# Mutating a minibinder against a bacterial N-acetyltransferase

The target is [ribosomal protein bS18]-alanine N-acetyltransferase from Ectothiorhodospiraceae, or possibly one domain of it: MADSIGRARPMTYEDLPTVLAIEQRSVAYPWSGHIFRDCMSAGYGCFVQQQGREILGYLVVSCAAGEGTILNICVDPDWRRHGIASHLIAVAVERAEVMQAENLFLEVRPSNTAAIALYERHGFHEVGRRPDYYPAASGREDALIMARVILPGWNTP

The starting design is a minibinder of 65 residues: RRRDRSARAERVGDVFEIELRVGDRVRRYTLDANDGRADRRLLRDARHPLLRASLRWLRMRYGIR

Computed backbone of the complex, before any changes:
């Protein structure tokens, strides 16, 4: 009974110190506060998943010109494996559907096999690669480009 | 099962090589990296949603028509 997670809500500027703390703990090359503020002022879908007073994860998704893109999606490391990423992906898909996007794109490191498996469960498929895109400790790593096709009947495995 | 369909695209010199995988079957296509000219098989199969998504990403990323 205590494992109910409420709906994601719009991110506010007051959330940014907490969002940035999560970002800095979670990724090697975190976004700055300016990037988050720019996304909010641009009207992108910026959401937090909250339980009580704690922010458990967040999402930034843009939808323009018939395409959607997950620009950032992150779950607090302490709250992984509680279904939060799946809820945030569902929010991104819903936004893409409302905005009538044909595709929802994202980029991910090929080495992030857990994230790839999660995206595949949510109907994302590889559609391309950008060679040597991400910095890495021993050189550079490709970006795997994944897309979920936003068409009736196509999005189920 | 959930991985029974994918497309990947990669630049190799003056072409993009595009691979569409459906189960164990693989189809391969080329797109000219300079002018965006598609080979005949790509034009024939371009209605496939994953191939469309891959082509859309390539054309947007590299600014080709």
């Amino acid at each position: 009974m205590a494992d109910s997670i409420g709906r994601a809500r719009p991110m506010t500027y007051e959330d940014l110190p907490t969002v940035l703390a999560i970002e800095q703990r979670s990724v090697a090359y975190p976004w700055s506060g300016h990037i988050f503020r720019d996304c909010m002022s641009a009207g992108y879908g910026c959401f937090v998943q909250q339980q009580g007073r704690e922010i458990l994860g967040y999402l930034v998704v843009s939808c323009a010109a018939g395409e959607g893109t997950i620009l950032n999606i992150c779950v607090d490391p302490d709250w992984r494996r509680h279904g939060i990423a799946s809820h945030l992906i569902a929010v991104a898909v819903e936004r893409a559907e409302v905005m009538q996007a044909e595709n929802l794109f994202l980029e991910v490191r090929p080495s992030n096999t857990a994230a790839i498996a999660l995206y595949e469960r949510h109907g994302f498929h590889e559609v391309g690669r950008r060679p040597d895109y991400y910095p890495a400790a021993s050189g550079r790593e490709d970006a795997l480009i994944m897309a979920r096709v936003i068409l009736p009947g196509w999005n189920t495995p | 099962r959930r991985r029974d369909r994918s497309a990947r695209a990669e630049r190799v010199g003056d072409v993009f090589e595009i691979e569409l995988r459906v189960g164990d079957r693989v189809r391969r296509y080329t797109l000219d990296a300079n002018d965006g000219r598609a080979d005949r098989r790509l034009l024939r199969d371009a209605r496939h949603p994953l191939l469309r998504a891959s082509l859309r990403w390539l054309r947007m990323r590299y600014g080709i028509r």

The site lies mostly on the target's strands. Its stretch from His125 to Arg130 offers backbone hydrogen bonds to the binder's first strand. The binder's second helix meets the target's hydrophobic Phe105, Val127, Ile145, Val149 and Trp154, along with the acidic Glu67 and Glu102.

All structures and binding outcomes here are computed predictions, and none has been measured. Each round is compared with the working design, the best one so far.

## Round 1: Arg61→Thr

Will Arg61→Thr let the binder engage the target more strongly? Yes, stronger binding is predicted.

Arg61, in the binder's second helix, rests against the target's Arg130, putting two positive charges close together. Threonine keeps the contact without the charge, so relief of repulsion is the likely benefit. The mutation enters the working design.

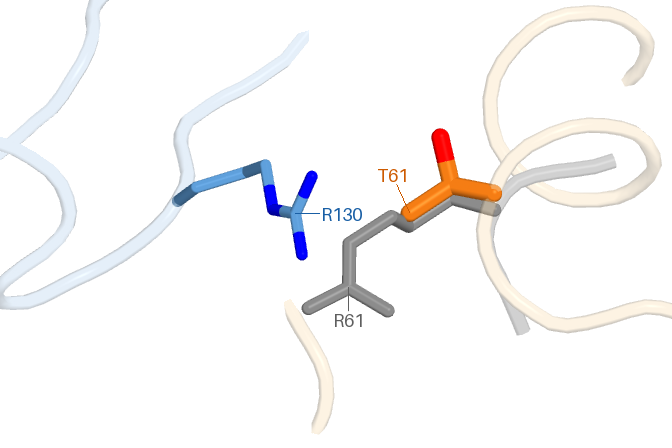
Arg61→Thr beside the target's Arg130, with the old side chain gray, the new one orange and target residues blue. Each close-up shows one of several predicted models, with close polar atoms joined by dashes; the text follows the consensus of the predictions, so the two can differ.

## Round 2: Pro49→Val

Does Pro49→Val leave binding increased, decreased or unchanged? Decreased, according to the prediction.

Pro49 begins the binder's second helix and lies against the target's Val149 and Trp154. Valine is also small and hydrophobic, yet the variant has no reliable modelled position on the target. Proline's ring restricts the backbone and may help set the start of the helix. It stays.

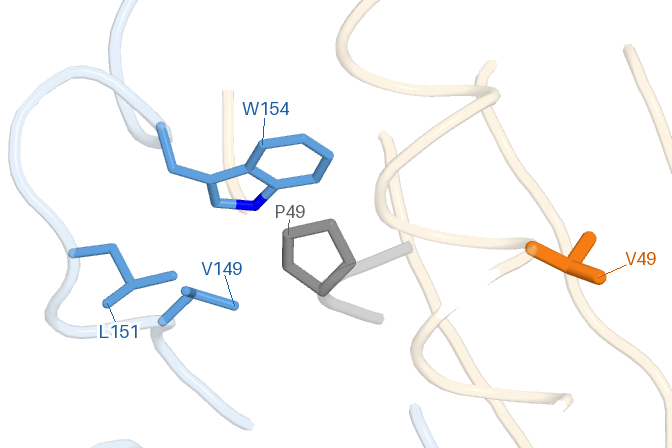
Pro49→Val, overlaid on the earlier pose, with the target's Val149, Leu151 and Trp154.

## Round 3: Pro49→Ile

Does Pro49→Ile impair binding? Yes, binding is predicted to suffer.

Isoleucine offers more hydrocarbon to the target's Val149 and Trp154, but again the binder cannot be placed with confidence. Hydrophobicity alone does not seem to replace proline's shape, and the mutation is dropped.

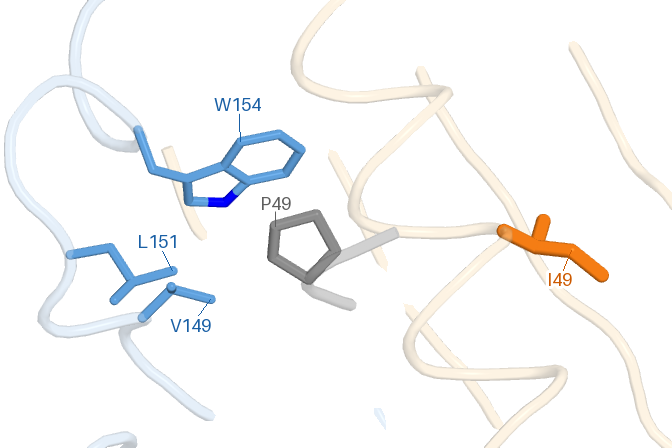
Pro49→Ile, overlaid on the earlier pose, with the target's Val149, Leu151 and Trp154.

## Round 4: Ala9→Met

Would Ala9→Met make the binder better? Probably not; the prediction looks worse.

Ala9, in the binder's first strand, forms a backbone hydrogen bond with the target's Arg129. Methionine loses that bond and only grazes Gly128 and Arg129, while the binder's Arg56 loses a salt bridge to the target's Glu102. A long side chain may keep the two backbones apart, so it is not adopted.

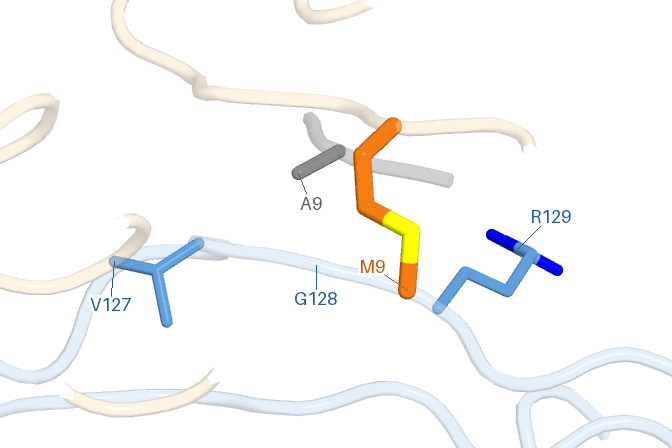
Ala9→Met with the target's Val127, Gly128 and Arg129.

## Round 5: Arg56→Tyr

Does Arg56→Tyr reduce the binder's affinity? Yes, it reduces the predicted affinity.

In the working design, Arg56 of the second helix forms salt bridges with the target's Glu67 and Glu102. Tyrosine gives these up and lies against Glu67 and Phe105. The binder's Arg5 gains contact with the target's His125, but its Trp57 loses contact with Phe105. The bulky ring may interfere with that neighbouring tryptophan. Arg56 remains.

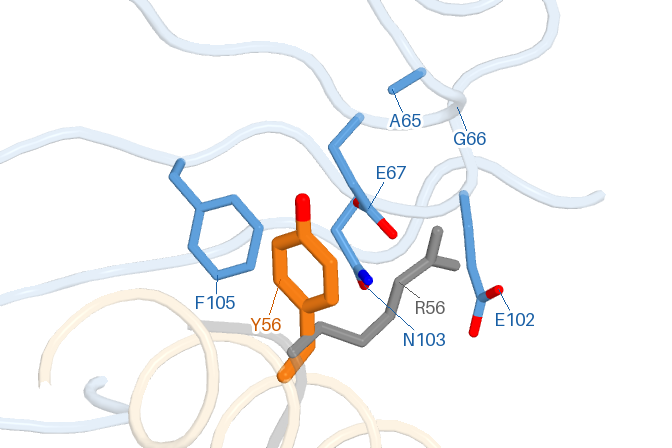
Arg56→Tyr with target residues including Glu67, Glu102 and Phe105.

## Round 6: Arg56→Leu

Will Arg56→Leu strengthen the binder's hold on the target? No, the hold is predicted to weaken.

Leucine cannot form arginine's salt bridges with the target's Glu67 and Glu102. The modelled complex is too uncertain to show what it does instead, so lost charge and poor fit cannot be told apart here. The working design is unchanged.

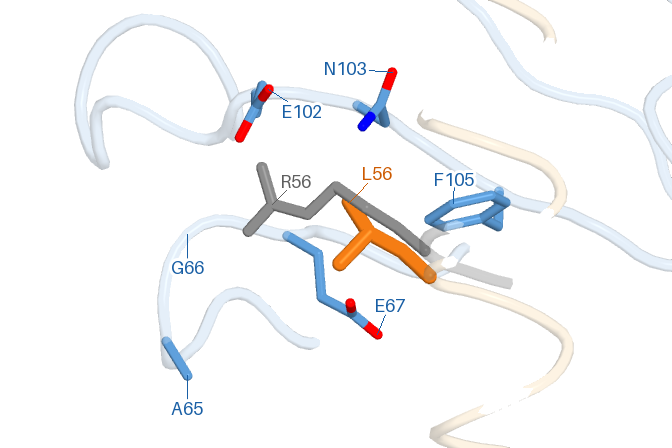
Arg56→Leu with target residues including Glu67, Glu102 and Phe105.

## Round 7: Arg52→His

Is binding increased, decreased or unchanged by Arg52→His? The prediction is a decrease.

Arg52, in the binder's second helix, forms a salt bridge with the target's Glu102. Histidine, shorter and mostly neutral, only brushes Glu102, Asn103 and Trp154. The binder's Arg5 also loses contact with Trp154. Reach and positive charge both seem useful at position 52, and arginine is kept.

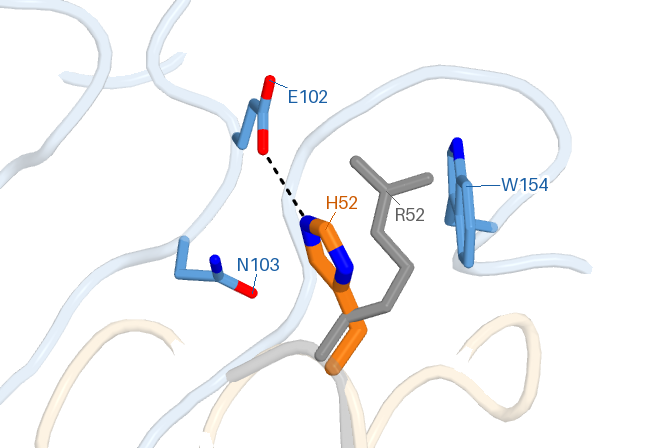
Arg52→His with the target's Glu102, Asn103 and Trp154.

## Round 8: Arg56→Ala

Does Arg56→Ala impair binding? No; predicted binding is left about as it was.

Alanine gives up both salt bridges and hardly reaches the target's Glu67, Asn103 and Phe105. The binder's Arg5 again loses contact with Trp154. Those bridges therefore appear dispensable, which suggests that tyrosine and leucine suffer from their bulk or shape. With no gain, alanine is not carried forward.

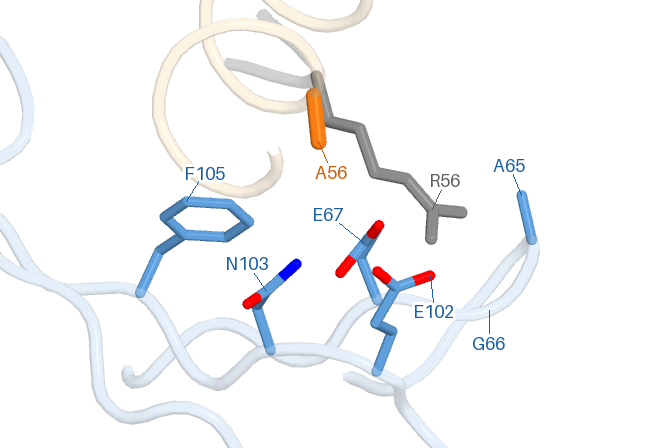
Arg56→Ala with target residues including Glu67, Asn103 and Phe105.

## Round 9: Arg56→Val

Would Arg56→Val improve the binder? Probably not; predicted binding looks about the same.

Valine trades the salt bridges for packing against the target's Glu67 and Phe105. Unlike tyrosine, it leaves the binder's Trp57 in contact with Phe105. A compact side chain seems to fit, but the working design keeps Arg56.

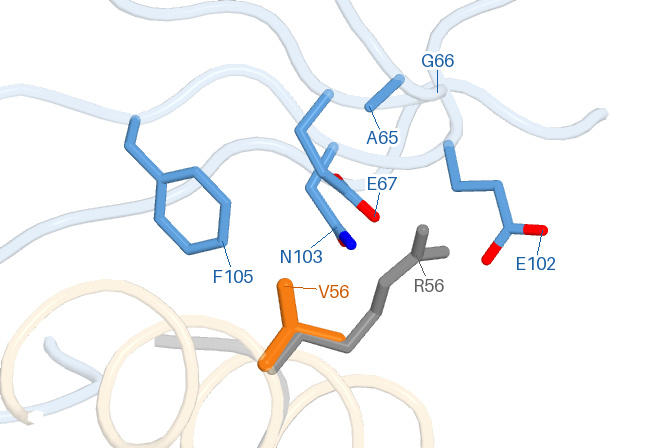
Arg56→Val with target residues including Glu67, Glu102 and Phe105.

## Round 10: Ala53→Thr

Does Ala53→Thr lower affinity for the target? Yes, the computed affinity falls.

Ala53, in the binder's second helix, lightly touches the target's Asn103, Phe105, Val127 and Ala147. With threonine, no dependable bound arrangement emerges. The space may be too tight for a branched side chain, or unsuited to a hydroxyl group. Alanine stays.

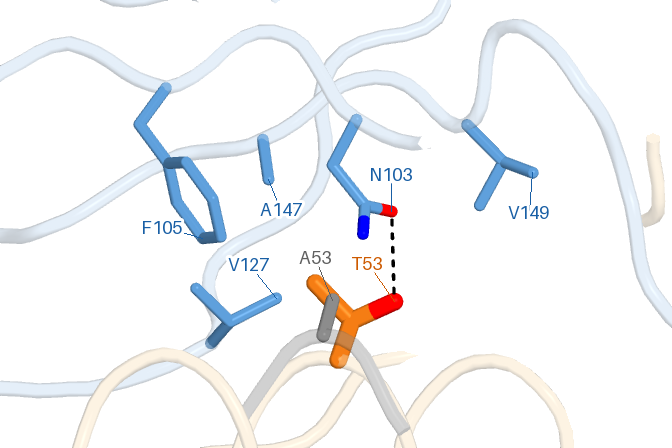
Ala53→Thr with the target's Asn103, Phe105, Val127, Ala147 and Val149.

## Round 11: Arg3→Ile, Pro49→Leu, Arg52→His and Arg56→Lys

Will Arg3→Ile, Pro49→Leu, Arg52→His and Arg56→Lys together let the binder engage more strongly? No, less strongly in the prediction.

Arg3, in a binder loop, has no consistent target contact to lose. The other mutations replace the proline against the target's Val149 and Trp154 and both arginines that pair with Glu102. The variant's placement is uncertain. Earlier rounds make positions 49 and 52 plausible causes, but no mutation is isolated here, and none is kept.

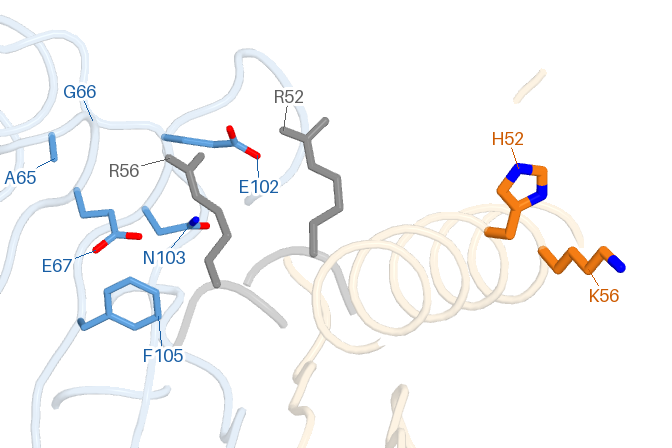
Arg56→Lys and Arg52→His, overlaid on the earlier pose, with target residues including Glu67 and Glu102.

## Round 12: Pro49→Arg

Does binding rise, fall or stay level with Pro49→Arg? It is predicted to fall.

Arginine puts a long, charged side chain where proline meets the target's hydrophobic Val149 and Trp154, and the binder's position again becomes doubtful. Since hydrophobic replacements also fare worse, losing the proline ring is the simplest shared explanation. Pro49 is retained.

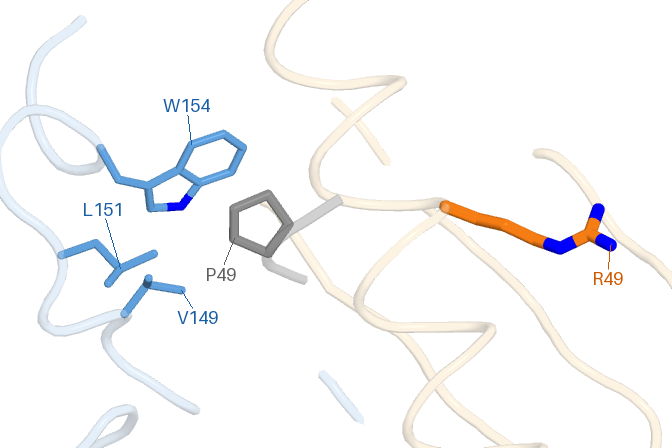
Pro49→Arg, overlaid on the earlier pose, with the target's Val149, Leu151 and Trp154.

## Round 13: Arg5→Gln, Asp35→Thr, Arg56→Val and Met60→Arg

Do Arg5→Gln, Asp35→Thr, Arg56→Val and Met60→Arg together impair binding? No; the modelled binding stays about level.

In the binder's first strand, Gln5 gives up arginine's contact with the target's Trp154 and just grazes His125. Loop position 35 makes no lasting target contact either way. In the second helix, Val56 lies against the target's Glu67 and Phe105, and Arg60 exchanges methionine's packing on Glu67 for a hydrogen bond to Thr69.

The binder's Pro49 also loses contact with Trp154, so that contact may be optional, though gains and losses could be cancelling. The set is not adopted.

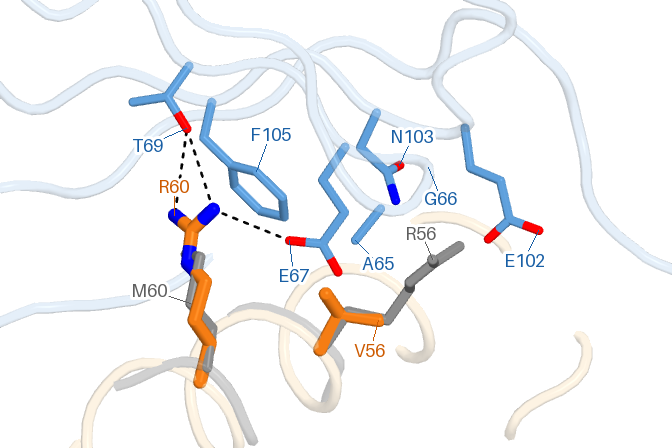
Arg56→Val and Met60→Arg with target residues including Glu67, Thr69 and Phe105.

## Round 14: Arg8→Glu

Would Arg8→Glu make a better binder? Probably not; it is predicted to be worse.

Arg8, in the binder's first strand, forms a salt bridge with the target's Glu126 but also sits near the positive Arg129. Glutamate removes that repulsion and creates another with Glu126. The binder's Arg3 picks up a bridge to Glu126, while Arg5 and Pro49 lose the target's Trp154 and Arg56 loses its bridge to Glu102. Glu126 seems to be the more important neighbour, and Arg8 stays.

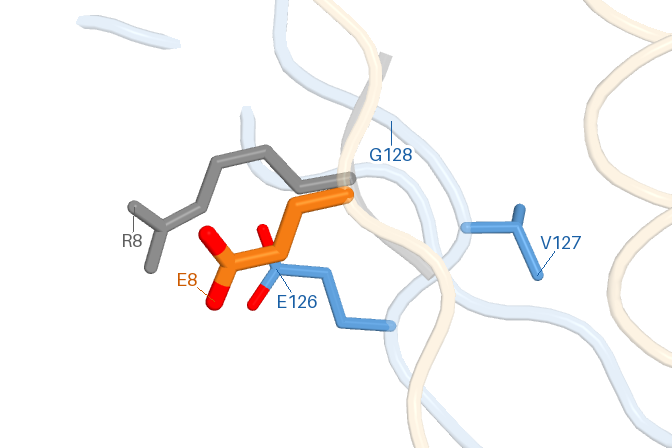
Arg8→Glu with the target's Glu126, Val127 and Gly128.

## Round 15: Ala9→Gly

Does Ala9→Gly reduce the binder's affinity? No, it raises the predicted affinity by a large margin.

Gly9 keeps the backbone hydrogen bond with the target's Arg129 and adds one with Val127, which the binder's Ala7 loses. Along the same strand, Arg5 shifts from the target's Trp154 to His125, Ser6 meets Glu126, and Arg8 packs against Arg129.

Glycine has no side chain and allows more backbone conformations, so it may let the strands settle closer together. That also fits the poorer result with methionine. Gly9 joins the working design.

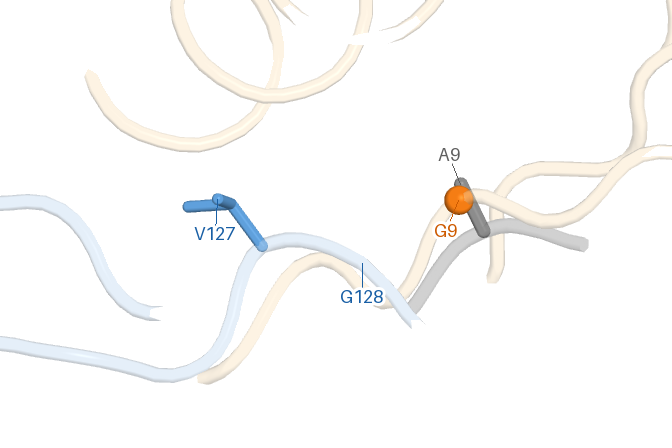
Ala9→Gly with the target's Val127 and Gly128.

## Round 16: Arg3→Tyr, Arg5→Ala, Leu50→Ile and Arg56→Val

Will Arg3→Tyr, Arg5→Ala, Leu50→Ile and Arg56→Val together let the binder engage more strongly? Yes, the prediction is stronger binding.

Arg3 only skims the target's Glu120, whereas Tyr3 hydrogen-bonds through its backbone to His125 and packs against His125 and Val149. Ala5 retains little of arginine's contact with His125, while Ile50, in the second helix, preserves leucine's. Val56 again swaps salt bridges for packing on the target's Glu67 and Phe105. The binder's Ala7 regains its backbone bond with Val127, although Ser6 and Arg8 stop packing on Glu126.

Tyrosine's new contacts are a plausible contributor, but the gain belongs to the group. All four mutations are kept.

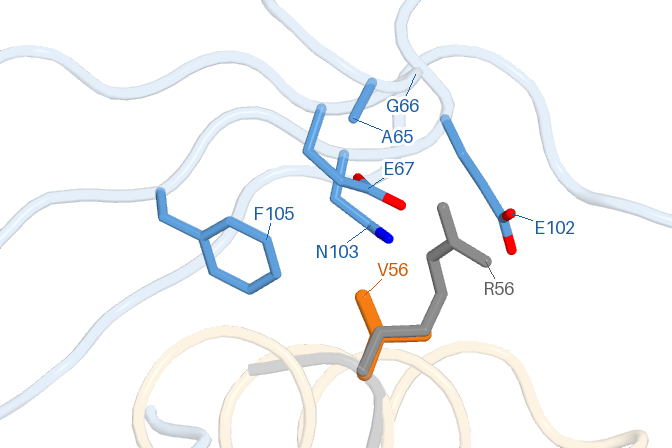
Arg56→Val with target residues including Glu67, Glu102 and Phe105.

## The resulting design

The best design overall comes from round 16: RRYDASARGERVGDVFEIELRVGDRVRRYTLDANDGRADRRLLRDARHPILRASLVWLRMTYGIR

It carries Arg3→Tyr, Arg5→Ala, Ala9→Gly, Leu50→Ile, Arg56→Val and Arg61→Thr. Its interface is modelled with confidence, and it is predicted to bind far better than the starting design.

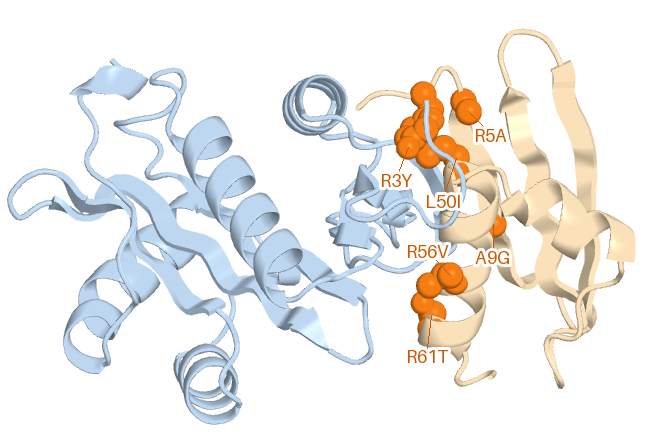
The final complex, with the target pale blue, the binder pale orange and side chains that differ from the start shown as orange spheres.

## What this target wants from a binder

The predictions favor a binder strand paired with the target's Glu126, Val127 and Arg129 through the backbones of Ala7 and Gly9. Position 9 does best as glycine, and position 8 prefers arginine to glutamate opposite Glu126. Tyr3 and Ile50 flank the target's His125, though their benefit is seen only within a group of mutations.

In the binder's second helix, the predictions favor proline at 49 against the target's Val149, arginine at 52 for Glu102, and a small alanine at 53. Ser54 hydrogen-bonds to the target's Val127 backbone, and Trp57 covers Phe105, Gly128, Arg130 and Ile145, although neither is mutated here. Position 56 accepts arginine, alanine or valine, and position 61 prefers neutral threonine to arginine.

The predictions argue against replacing Pro49, adding bulk at 9 or 53, and placing tyrosine or leucine at 56. They also disfavor a negative charge at 8 beside the target's Glu126 and a positive one at 61 beside its Arg130.